A binder for this site on D-lyxose ketol-isomerase has to cover aromatic and aliphatic side chains while accommodating the charges and exposed backbone groups around them. Burying nonpolar surface is generally favorable, but polar groups stripped of water need new partners.

The target sequence is: MEAVDFFQKHHFYLPKWAFWSKETWQTKSDLASEIVDKKLGWDITDFGLGNFEKYGLLLFTIRNGIFGRENTKPYAEKIMIVREAQVTPWHFHWVKTEDIINRGGGNLIIELSNATVDEQLANSPVHVQIDGITHILNRNEKVILEPGESICLPPYLYHTFYGESETVLVGEVSSVNDDNQDNRFLENLGRFPKIEEDKPLLYSLCNEYPN

The starting design, a 70-residue minibinder with three helices, is: SWEDSPFGLMVISILEQLVEIAKLMTNPERKKELLDFLFKMLAYFPNNKKGKAVLADLKAVKAKFDAENS

A model of the two together, with the target as the first chain:
């Protein structure tokens, strides 16, 4: 299934340039530079873990501002493709408040934890808004977002998520997004296997530099 | 094998688009960052025919980049 077919199936439409052909891109060099400079468009991550199938995320940044810059958008929007059992590891954001929305497909499973002073998982009850309504959750309770449902994740709230049943189209609406500086991952609490450092031989062969 | 799954083919198609974007970039630091990322992600598709084709194109882009920035 090509990406365009998946989005059409869920009636979620991206900018035309999200699906431009190779030939079209070759005529749009100024736009390509602007997209890259604004950090818009497709992104793929394995979170540095080297196991994309289990710990990976495919996303598209539709709109964003520039953090700390006056007269830019104060908000961002992303769309994510989250597979069944494909995990985004535990993390929180220092600055960003975000709403996560199930836009269609399977269910989105979210686990939550308050952060301790030392930025670890706390055992205290979690206060969160689901579809605008306050819920108080025990530490080990999972949130299940069915299509159309949403949750607000304020700063300093640890979360991890993955799809259930089938692939999920997941929306994110937030304040200005900075994926380079506003993500605090819980690296040392291994709900998931740590991957080996010194990554696959293919990268070494492809670079031909002495390291 | 997941690299031949519908999801795997979707990821490869997006990586192909990102290679095209990389060809058009002019800022060398940002271009290097994107090229390094693309090599990392294409390593997940070592046995997929389209994945191999995209990797070959990426290698040509990298070689041209290195020649221009050496």
């Amino acid at each position: 299934m090509e990406a365009v077919d998946f989005f059409q199936k869920h009636h979620f439409y991206l900018p035309k340039w999200a699906f431009w052909s190779k030939e079209t891109w070759q005529t749009k060099s100024d736009l390509a530079s602007e997209i890259v400079d604004k950090k818009l468009g497709w992104d793929i991550t394995d979170f540095g873990l080297g196991n994309f199938e289990k710990y990976g995320l495919l996303l598209f940044t539709i709109r964003n501002g520039i953090f700390g810059r006056e007269n830019t958008k104060p908000y961002a929007e992303k769309i994510m493709i989250v597979r069944e059992a494909q995990v985004t590891p535990w993390h929180f954001h220092w600055v960003k408040t975000e709403d996560i929305i199930n836009r269609g497909g399977g269910n989105l499973i979210i686990e939550l934890s308050n952060a301790t002073v030392d930025e670890q998982l706390a055992n205290s009850p979690v206060h969160v808004q689901i579809d605008g309504i306050t819920h108080i959750l025990n530490r080990n309770e999972k949130v299940i977002l069915e299509p159309g449902e949403s949750i607000c994740l304020p700063p300093y709230l640890y979360h991890t998520f993955y799809g259930e049943s089938e692939t999920v189209l997941v929306g994110e609406v937030s304040s200005v997004n900075d994926d380079n500086q506003d993500n605090r991952f819980l690296e040392n609490l291994g709900r998931f296997p740590k991957i080996e450092e010194d990554k696959p031989l293919l990268y070494s062969l492809c670079n031909e530099y002495p390291n | 094998s997941w690299e031949d799954s519908p999801f795997g083919l979707m990821v490869i198609s997006i990586l192909e688009q990102l290679v095209e974007i990389a060809k058009l970039m002019t800022n060398p630091e940002r271009k290097k960052e994107l090229l390094d990322f693309l090599f990392k992600m294409l390593a997940y598709f070592p046995n997929n025919k389209k994945g191999k084709a995209v990797l070959a194109d990426l290698k040509a882009v990298k070689a041209k980049f290195d020649a221009e920035n050496s």

All structures and binding effects described here are computed, and only experiments could confirm them. Each variant is made from the current lead, the best design so far, and compared with it. Target residues are labelled as such; all others belong to the binder.

## Variant 1: position 17

What does Q17M do in the first helix?

Result: It is predicted to diminish binding, so the starting design remains the current lead. Q17 lies against target W25 and hydrogen-bonds to the backbone of target A18. Methionine touches target W25 and W42 but cannot make that bond, which suggests that the extra nonpolar contact does not repay the loss.

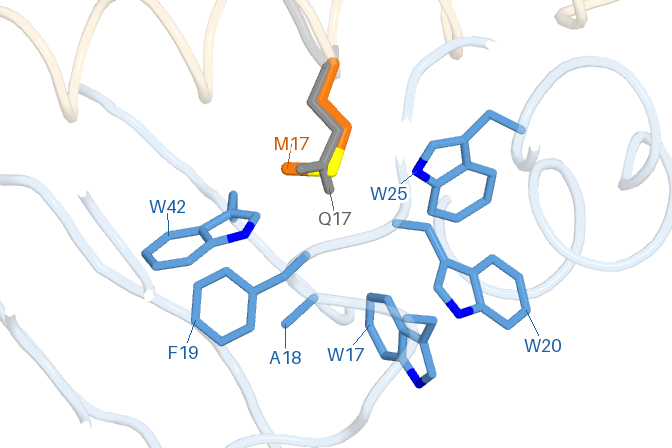
Q17M, with the old side chain in gray, the new one in orange and target residues, including A18, W25 and W42, in blue. Only one of the repeated predictions is pictured each time, with dashes for its possible hydrogen bonds; the discussion ignores those that don't recur across predictions.

## Variant 2: position 21

How does the larger side chain of I21W fare?

Result: The variant is much less likely to bind, by the model, and is set aside. Both side chains meet target W25, but with tryptophan the binder shifts, perhaps to make room for the ring. A new hydrogen bond from S13 to target E2 does not compensate.

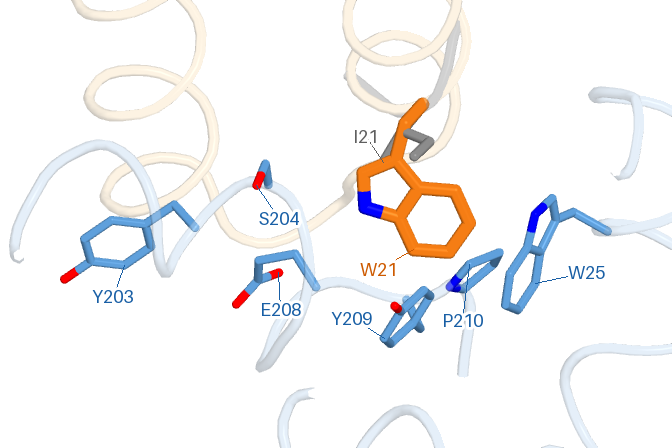
I21W near target W25, with the old binder laid onto the new pose.

## Variant 3: the second and third helices

What follows from M41L/A43E/L55K/D66Y?

Result: The predicted effect is negative, and the mutations are dropped. M41 reaches target I44 and F52, whereas leucine reaches only the former. The salt bridge from K40 to target D46 also disappears. The other mutated positions make no lasting target contact, so leucine's shorter reach is a plausible but unproven cause.

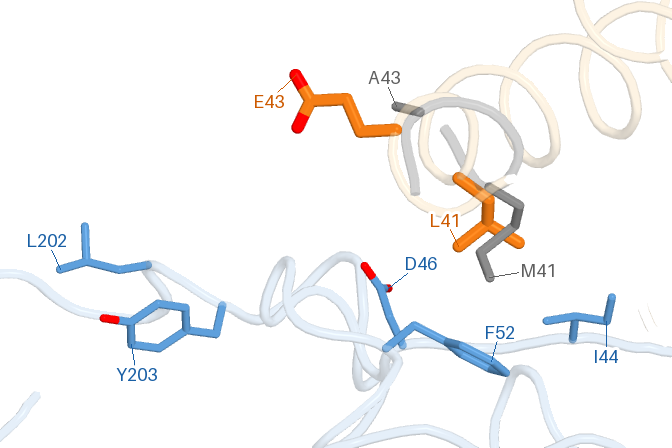
M41L/A43E with target I44, D46 and F52.

## Variant 4: positions 16, 34 and 44

What is the effect of E16S/L34K/Y44H?

Result: The combination is predicted to boost binding and becomes the current lead. Histidine keeps tyrosine's hydrogen bond to target D46, loses the one to the backbone of target N51, and nestles against target D46, G50, N51 and F52. Elsewhere, L18 gains contact with target W42, while K40 loses its salt bridge. Positions 16 and 34 have no steady target partner. The smaller ring may suit this target loop, but its contribution is not isolated.

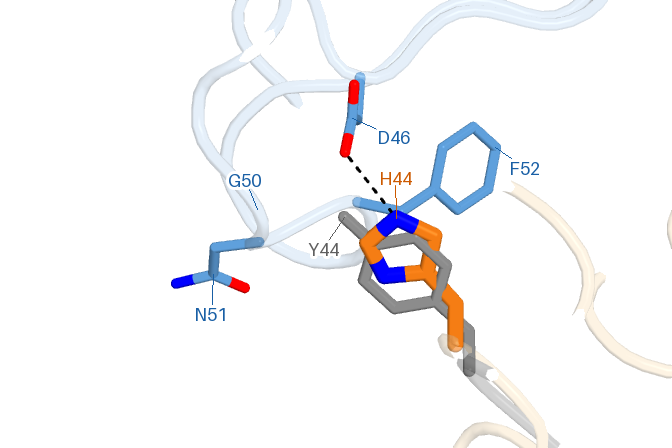
Y44H with target D46, G50, N51 and F52.

## Variant 5: position 37

What happens when F37Y adds a hydroxyl to the second helix?

Result: The design is predicted to bind more tightly, and F37Y joins E16S/L34K/Y44H in the current lead. The ring still rests on target I44, and the residue now hydrogen-bonds to the backbone of target I44 and T45. The gain probably comes from pairing these polar groups without sacrificing packing.

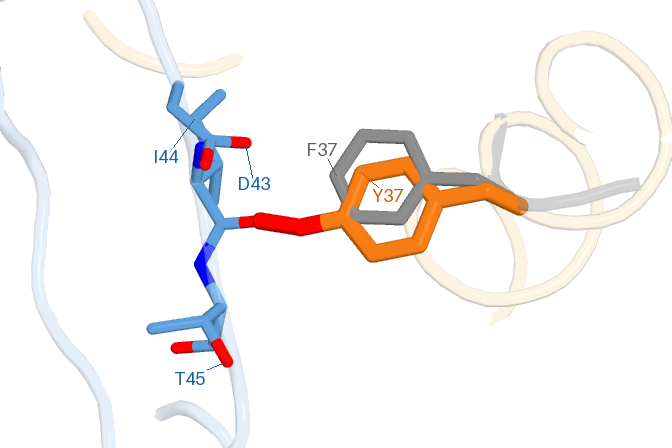
F37Y with target D43, I44 and T45.

## Variant 6: across two helices

How does Q17M/I21R/Y37F/H44Y compare?

Result: Predicted binding is about the same, and the current lead stays. M17 gives up hydrogen bonds to target A18 and W25, while R21 gains one to the backbone of target L40. F37 loses its bonds to the target backbone but lies along target I44, T45 and D46. Y44 bonds to the backbone of target F52 in place of target D46. Gains and losses may cancel.

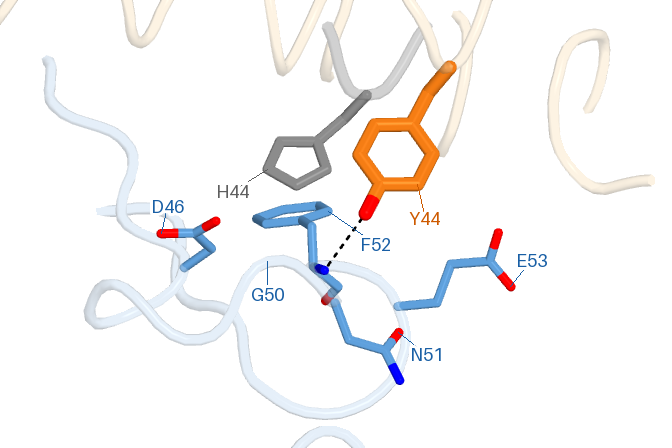
H44Y with target D46, F52 and E53.

## Variant 7: positions 10, 18, 21 and 44

What does the model make of M10K/L18K/I21L/H44M?

Result: The set is expected to hurt binding greatly and is discarded. In the current lead, M10 touches target A3 and L58, L18 touches target W42, and H44 bonds to target D46. The variant cannot be placed reliably on the target, so its contacts are unknown. Putting charged lysines at nonpolar contacts is a likely cost.

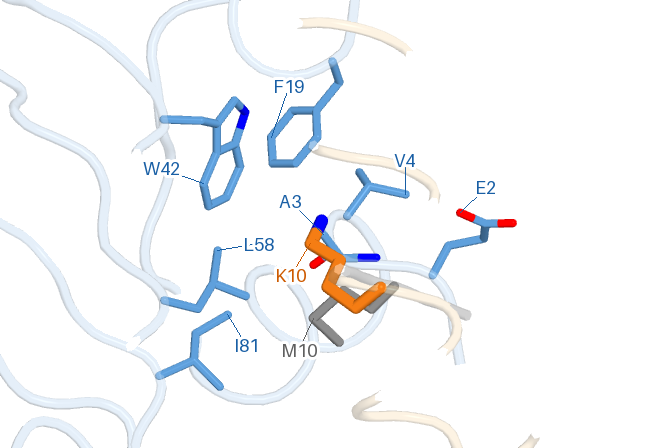
M10K near target A3, L58 and I81, with the variant laid onto the earlier design's pose.

## Variant 8: position 53

What does A53K do in the third helix?

Result: The predicted effect is neutral, and the mutation is not kept. Neither alanine nor lysine engages the target consistently, which probably explains the indifference. H44 loses its packing against target D46 without evident cost.

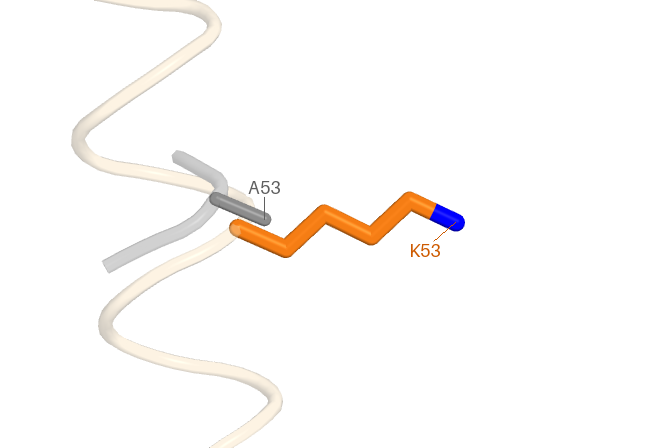
A53K, with no target residue close enough to be drawn.

## Variant 9: positions 7, 18 and 57

How does F7Y/L18V/D57N affect the interface?

Result: The variant is predicted to bind more weakly and is set aside. Y7 keeps its packing and adds a hydrogen bond to target Q86. However, the shorter V18 only grazes target W42, N57 loses aspartate's salt bridge to target K22, and Q17 parts from target W25. These losses appear to outweigh the new bond.

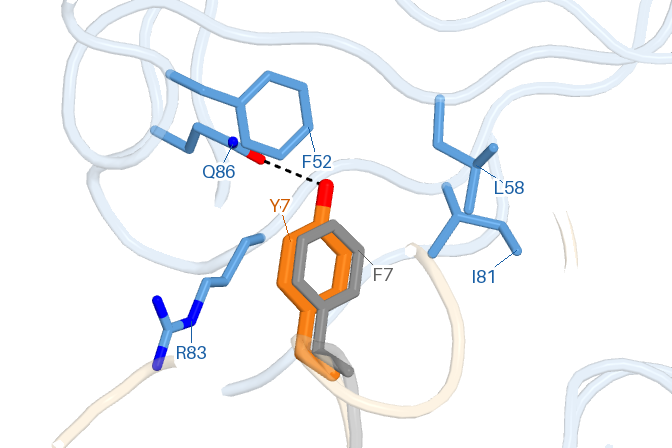
F7Y with target F52, I81, R83 and Q86.

## Variant 10: position 57

What does D57L do on its own?

Result: It is predicted to diminish binding, so D57 stays. Leucine cannot form the salt bridge to target K22 and finds no other partner, and Q17 again loses its hydrogen bond to target W25. This single mutation suggests that the charge pair is useful.

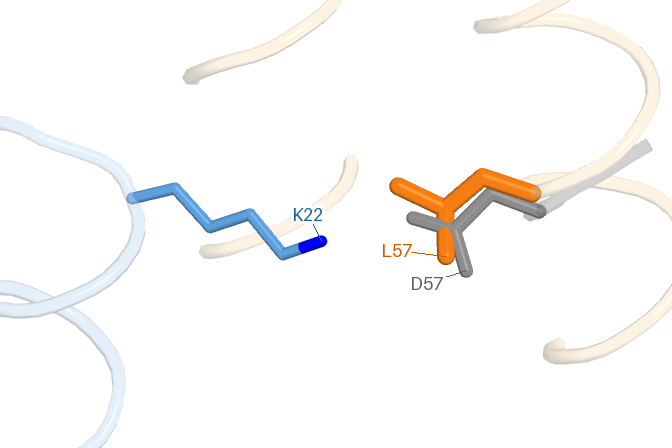
D57L with target K22.

## Variant 11: positions 7, 10, 15 and 57

What comes of F7Y/M10D/L15R/D57Q?

Result: The predicted effect is strongly negative, and nothing is carried forward. The model finds no dependable arrangement of the complex. Charges replace M10 and L15, which cover target A3, L58 and I44, and the acidic partner of target K22 is removed. The cost of burying charge may dominate, although no single mutation can be blamed.

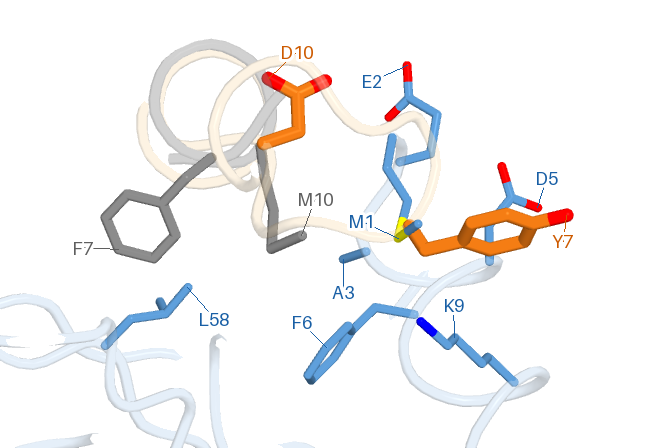
F7Y/M10D near target A3, F6 and L58, with the variant laid onto the earlier design's pose.

## Variant 12: positions 15, 18 and 30

How does L15I/L18Y/R30Y fare?

Result: It is predicted to bind far more weakly, leaving the current lead in place. I15 still meets target I44 and Y30 rests against target K39, but Y18 hardly reaches target W42. I14 loses target I44, and Q17 loses its bonds to target A18 and W25. The altered shapes may disturb how the first helix sits.

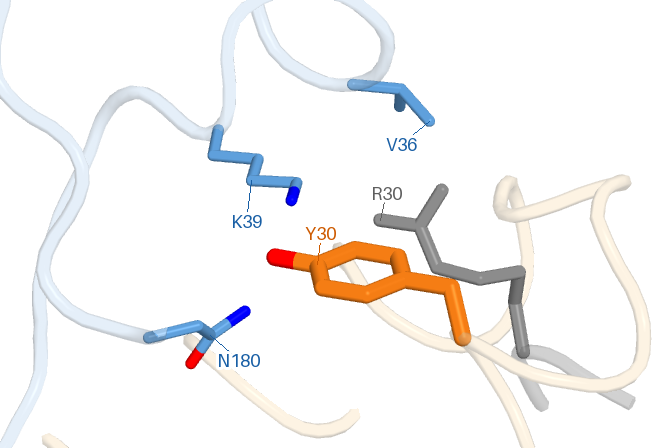
R30Y with target V36, K39 and N180.

## Variant 13: positions 37, 44, 49 and 50

What is the effect of Y37F/H44Y/K49P/K50R?

Result: The variant is more likely to bind, by the model, and becomes the current lead. R50 forms a salt bridge with target E2, where lysine has no steady contact. P49 has no target partner, though proline can suit the start of a helix. F37 trades hydrogen bonds for broader packing, and Y44 bonds to the backbone of target F52. W2 gains a hydrogen bond to target E53, and the backbones of M10 and target M1 pair up.

Y37F/H44Y also occurs in the neutral variant 6, so the new salt bridge is an attractive explanation. The accompanying mutations differ, however, so the comparison does not isolate it.

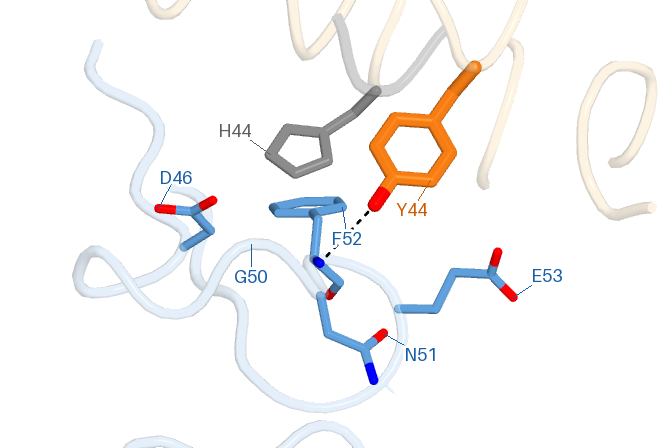
H44Y beside target D46, N51, F52 and E53.

## Variant 14: positions 7, 11, 19 and 52

What happens with F7Y/V11I/V19L/K52Q?

Result: The set is predicted to diminish binding sharply and is dropped. Y7 bonds to target Q86 and I11 reaches target I44, but both lose target L58. The hydrogen bonds from M10 and S13 to target M1 and A3 also go. Positions 19 and 52 make no steady contact, which points tentatively to the added bulk at 7 and 11.

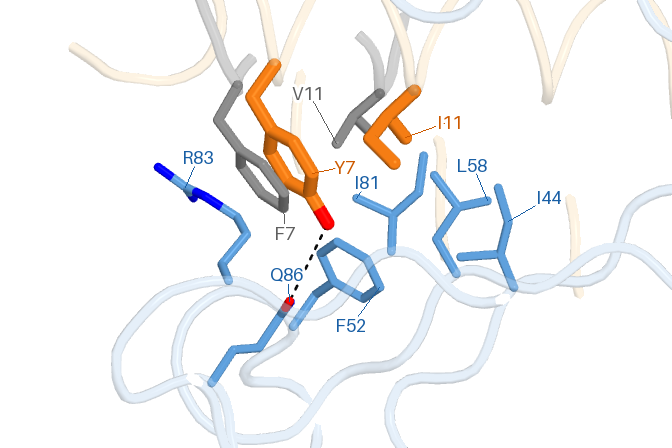
F7Y/V11I with target I44, F52, L58 and Q86.

## Variant 15: position 25

What does M25K do in the loop after the first helix?

Result: It is expected to hurt binding considerably, so M25 stays. Either side chain merely brushes target V36. Elsewhere, I21 loses target V36 and Y44 loses its bond to the backbone of target F52. The local contacts do not explain so large an effect.

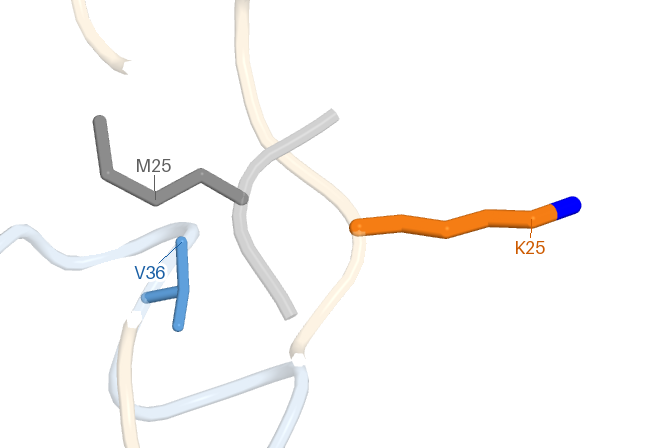
M25K with target V36.

## Variant 16: positions 17, 25 and 44

How does Q17Y/M25G/Y44H compare?

Result: By the model, it is less likely to bind, and it is not adopted. Y17 retains hydrogen bonds to target W20 and W25, and H44 bonds to target D46 in place of target F52. The binder shifts, however, and F7 and V11 both leave target L58. A bulkier residue at 17 or a more flexible loop at G25 could be responsible.

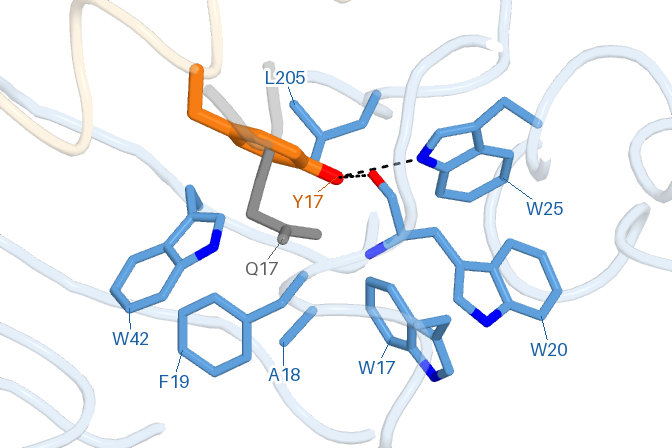
Q17Y with target F19, W20, W25 and W42.

## Variant 17: positions 10, 11, 13 and 50

What follows from M10H/V11W/S13N/R50N?

Result: The design is predicted to bind much more weakly and is discarded. The binder docks differently, with W11 against target F67 and V95, whereas valine sits on target F52 and L58. H10, N13 and N50 all lose their hold, including the salt bridge to target E2. Tryptophan may be too large for the original site, just as the neighboring contacts are weakened.

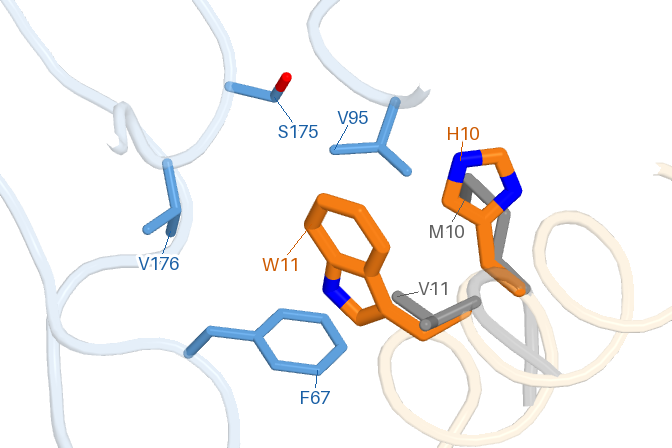
M10H/V11W near target F67 and V95, with the old binder laid onto the new pose.

## Variant 18: positions 9, 17, 24 and 34

What does L9Q/Q17M/L24A/K34L do?

Result: The predicted effect is large and negative, so the current lead stands. Q9 gains contact with target E2, but M17 loses the hydrogen bonds to target W20 and W25. A24 touches target S29 instead of covering target W25, A32 and V36. L34 gives up the salt bridge that K34 makes with target D43 in the current lead. Several losses probably add up.

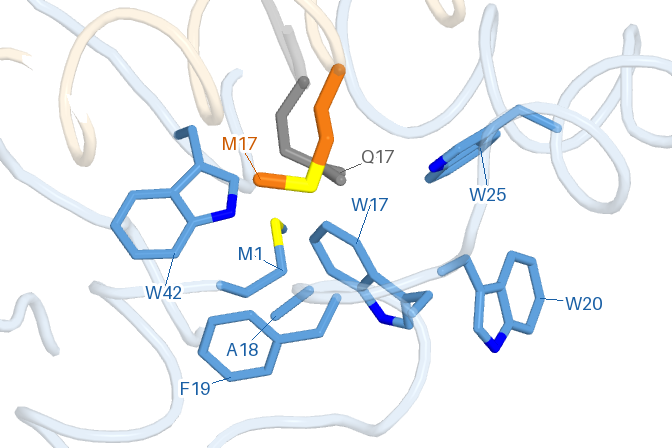
Q17M with target F19, W20, W25 and W42.

## What does this target want from a binder?

The best design overall is variant 13: SWEDSPFGLMVISILSQLVEIAKLMTNPERKKEKLDFLFKMLAYFPNNPRGKAVLADLKAVKAKFDAENS

It carries E16S/L34K/K49P/K50R, with positions 37 and 44 back at their starting residues, and is predicted to bind much more tightly than the starting design.

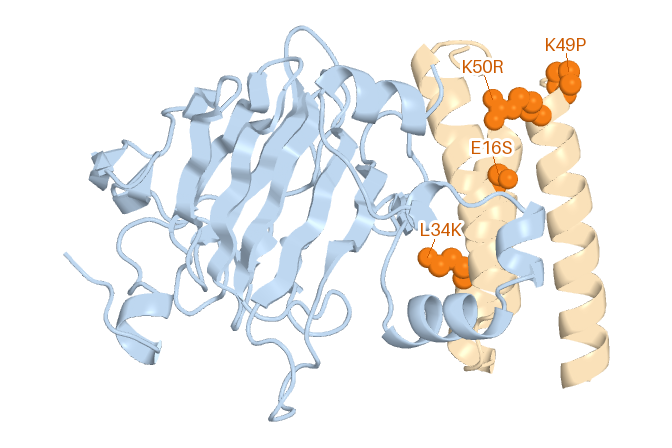
The whole final complex, with the target in pale blue, the binder in pale orange and the side chains of E16S/L34K/K49P/K50R as orange spheres.

The predictions favor a nonpolar face on the first helix. F7, M10, V11, I14, L15 and L18 cover the patch around target W42, I44, F52, L58 and I81, while I21 and L24 meet target W25 and V36. The second helix adds M41 and aromatic rings at 37 and 44. Tyrosine at 37 is favored as a single mutation, although the best design has phenylalanine, and both histidine and tyrosine at 44 appear in improved designs.

Around this core, the predictions favor matched polar partners: a hydrogen-bonding glutamine at 17, an acid at 57 for target K22, and, less directly supported, bases at 34 and 50 for target D43 and E2. They argue against tryptophan at 21 and lysine at 25. On the evidence of combined mutations only, they also disfavor charges at 10, 15 and 18, larger side chains at 7 and 11, and replacing the leucine at 18.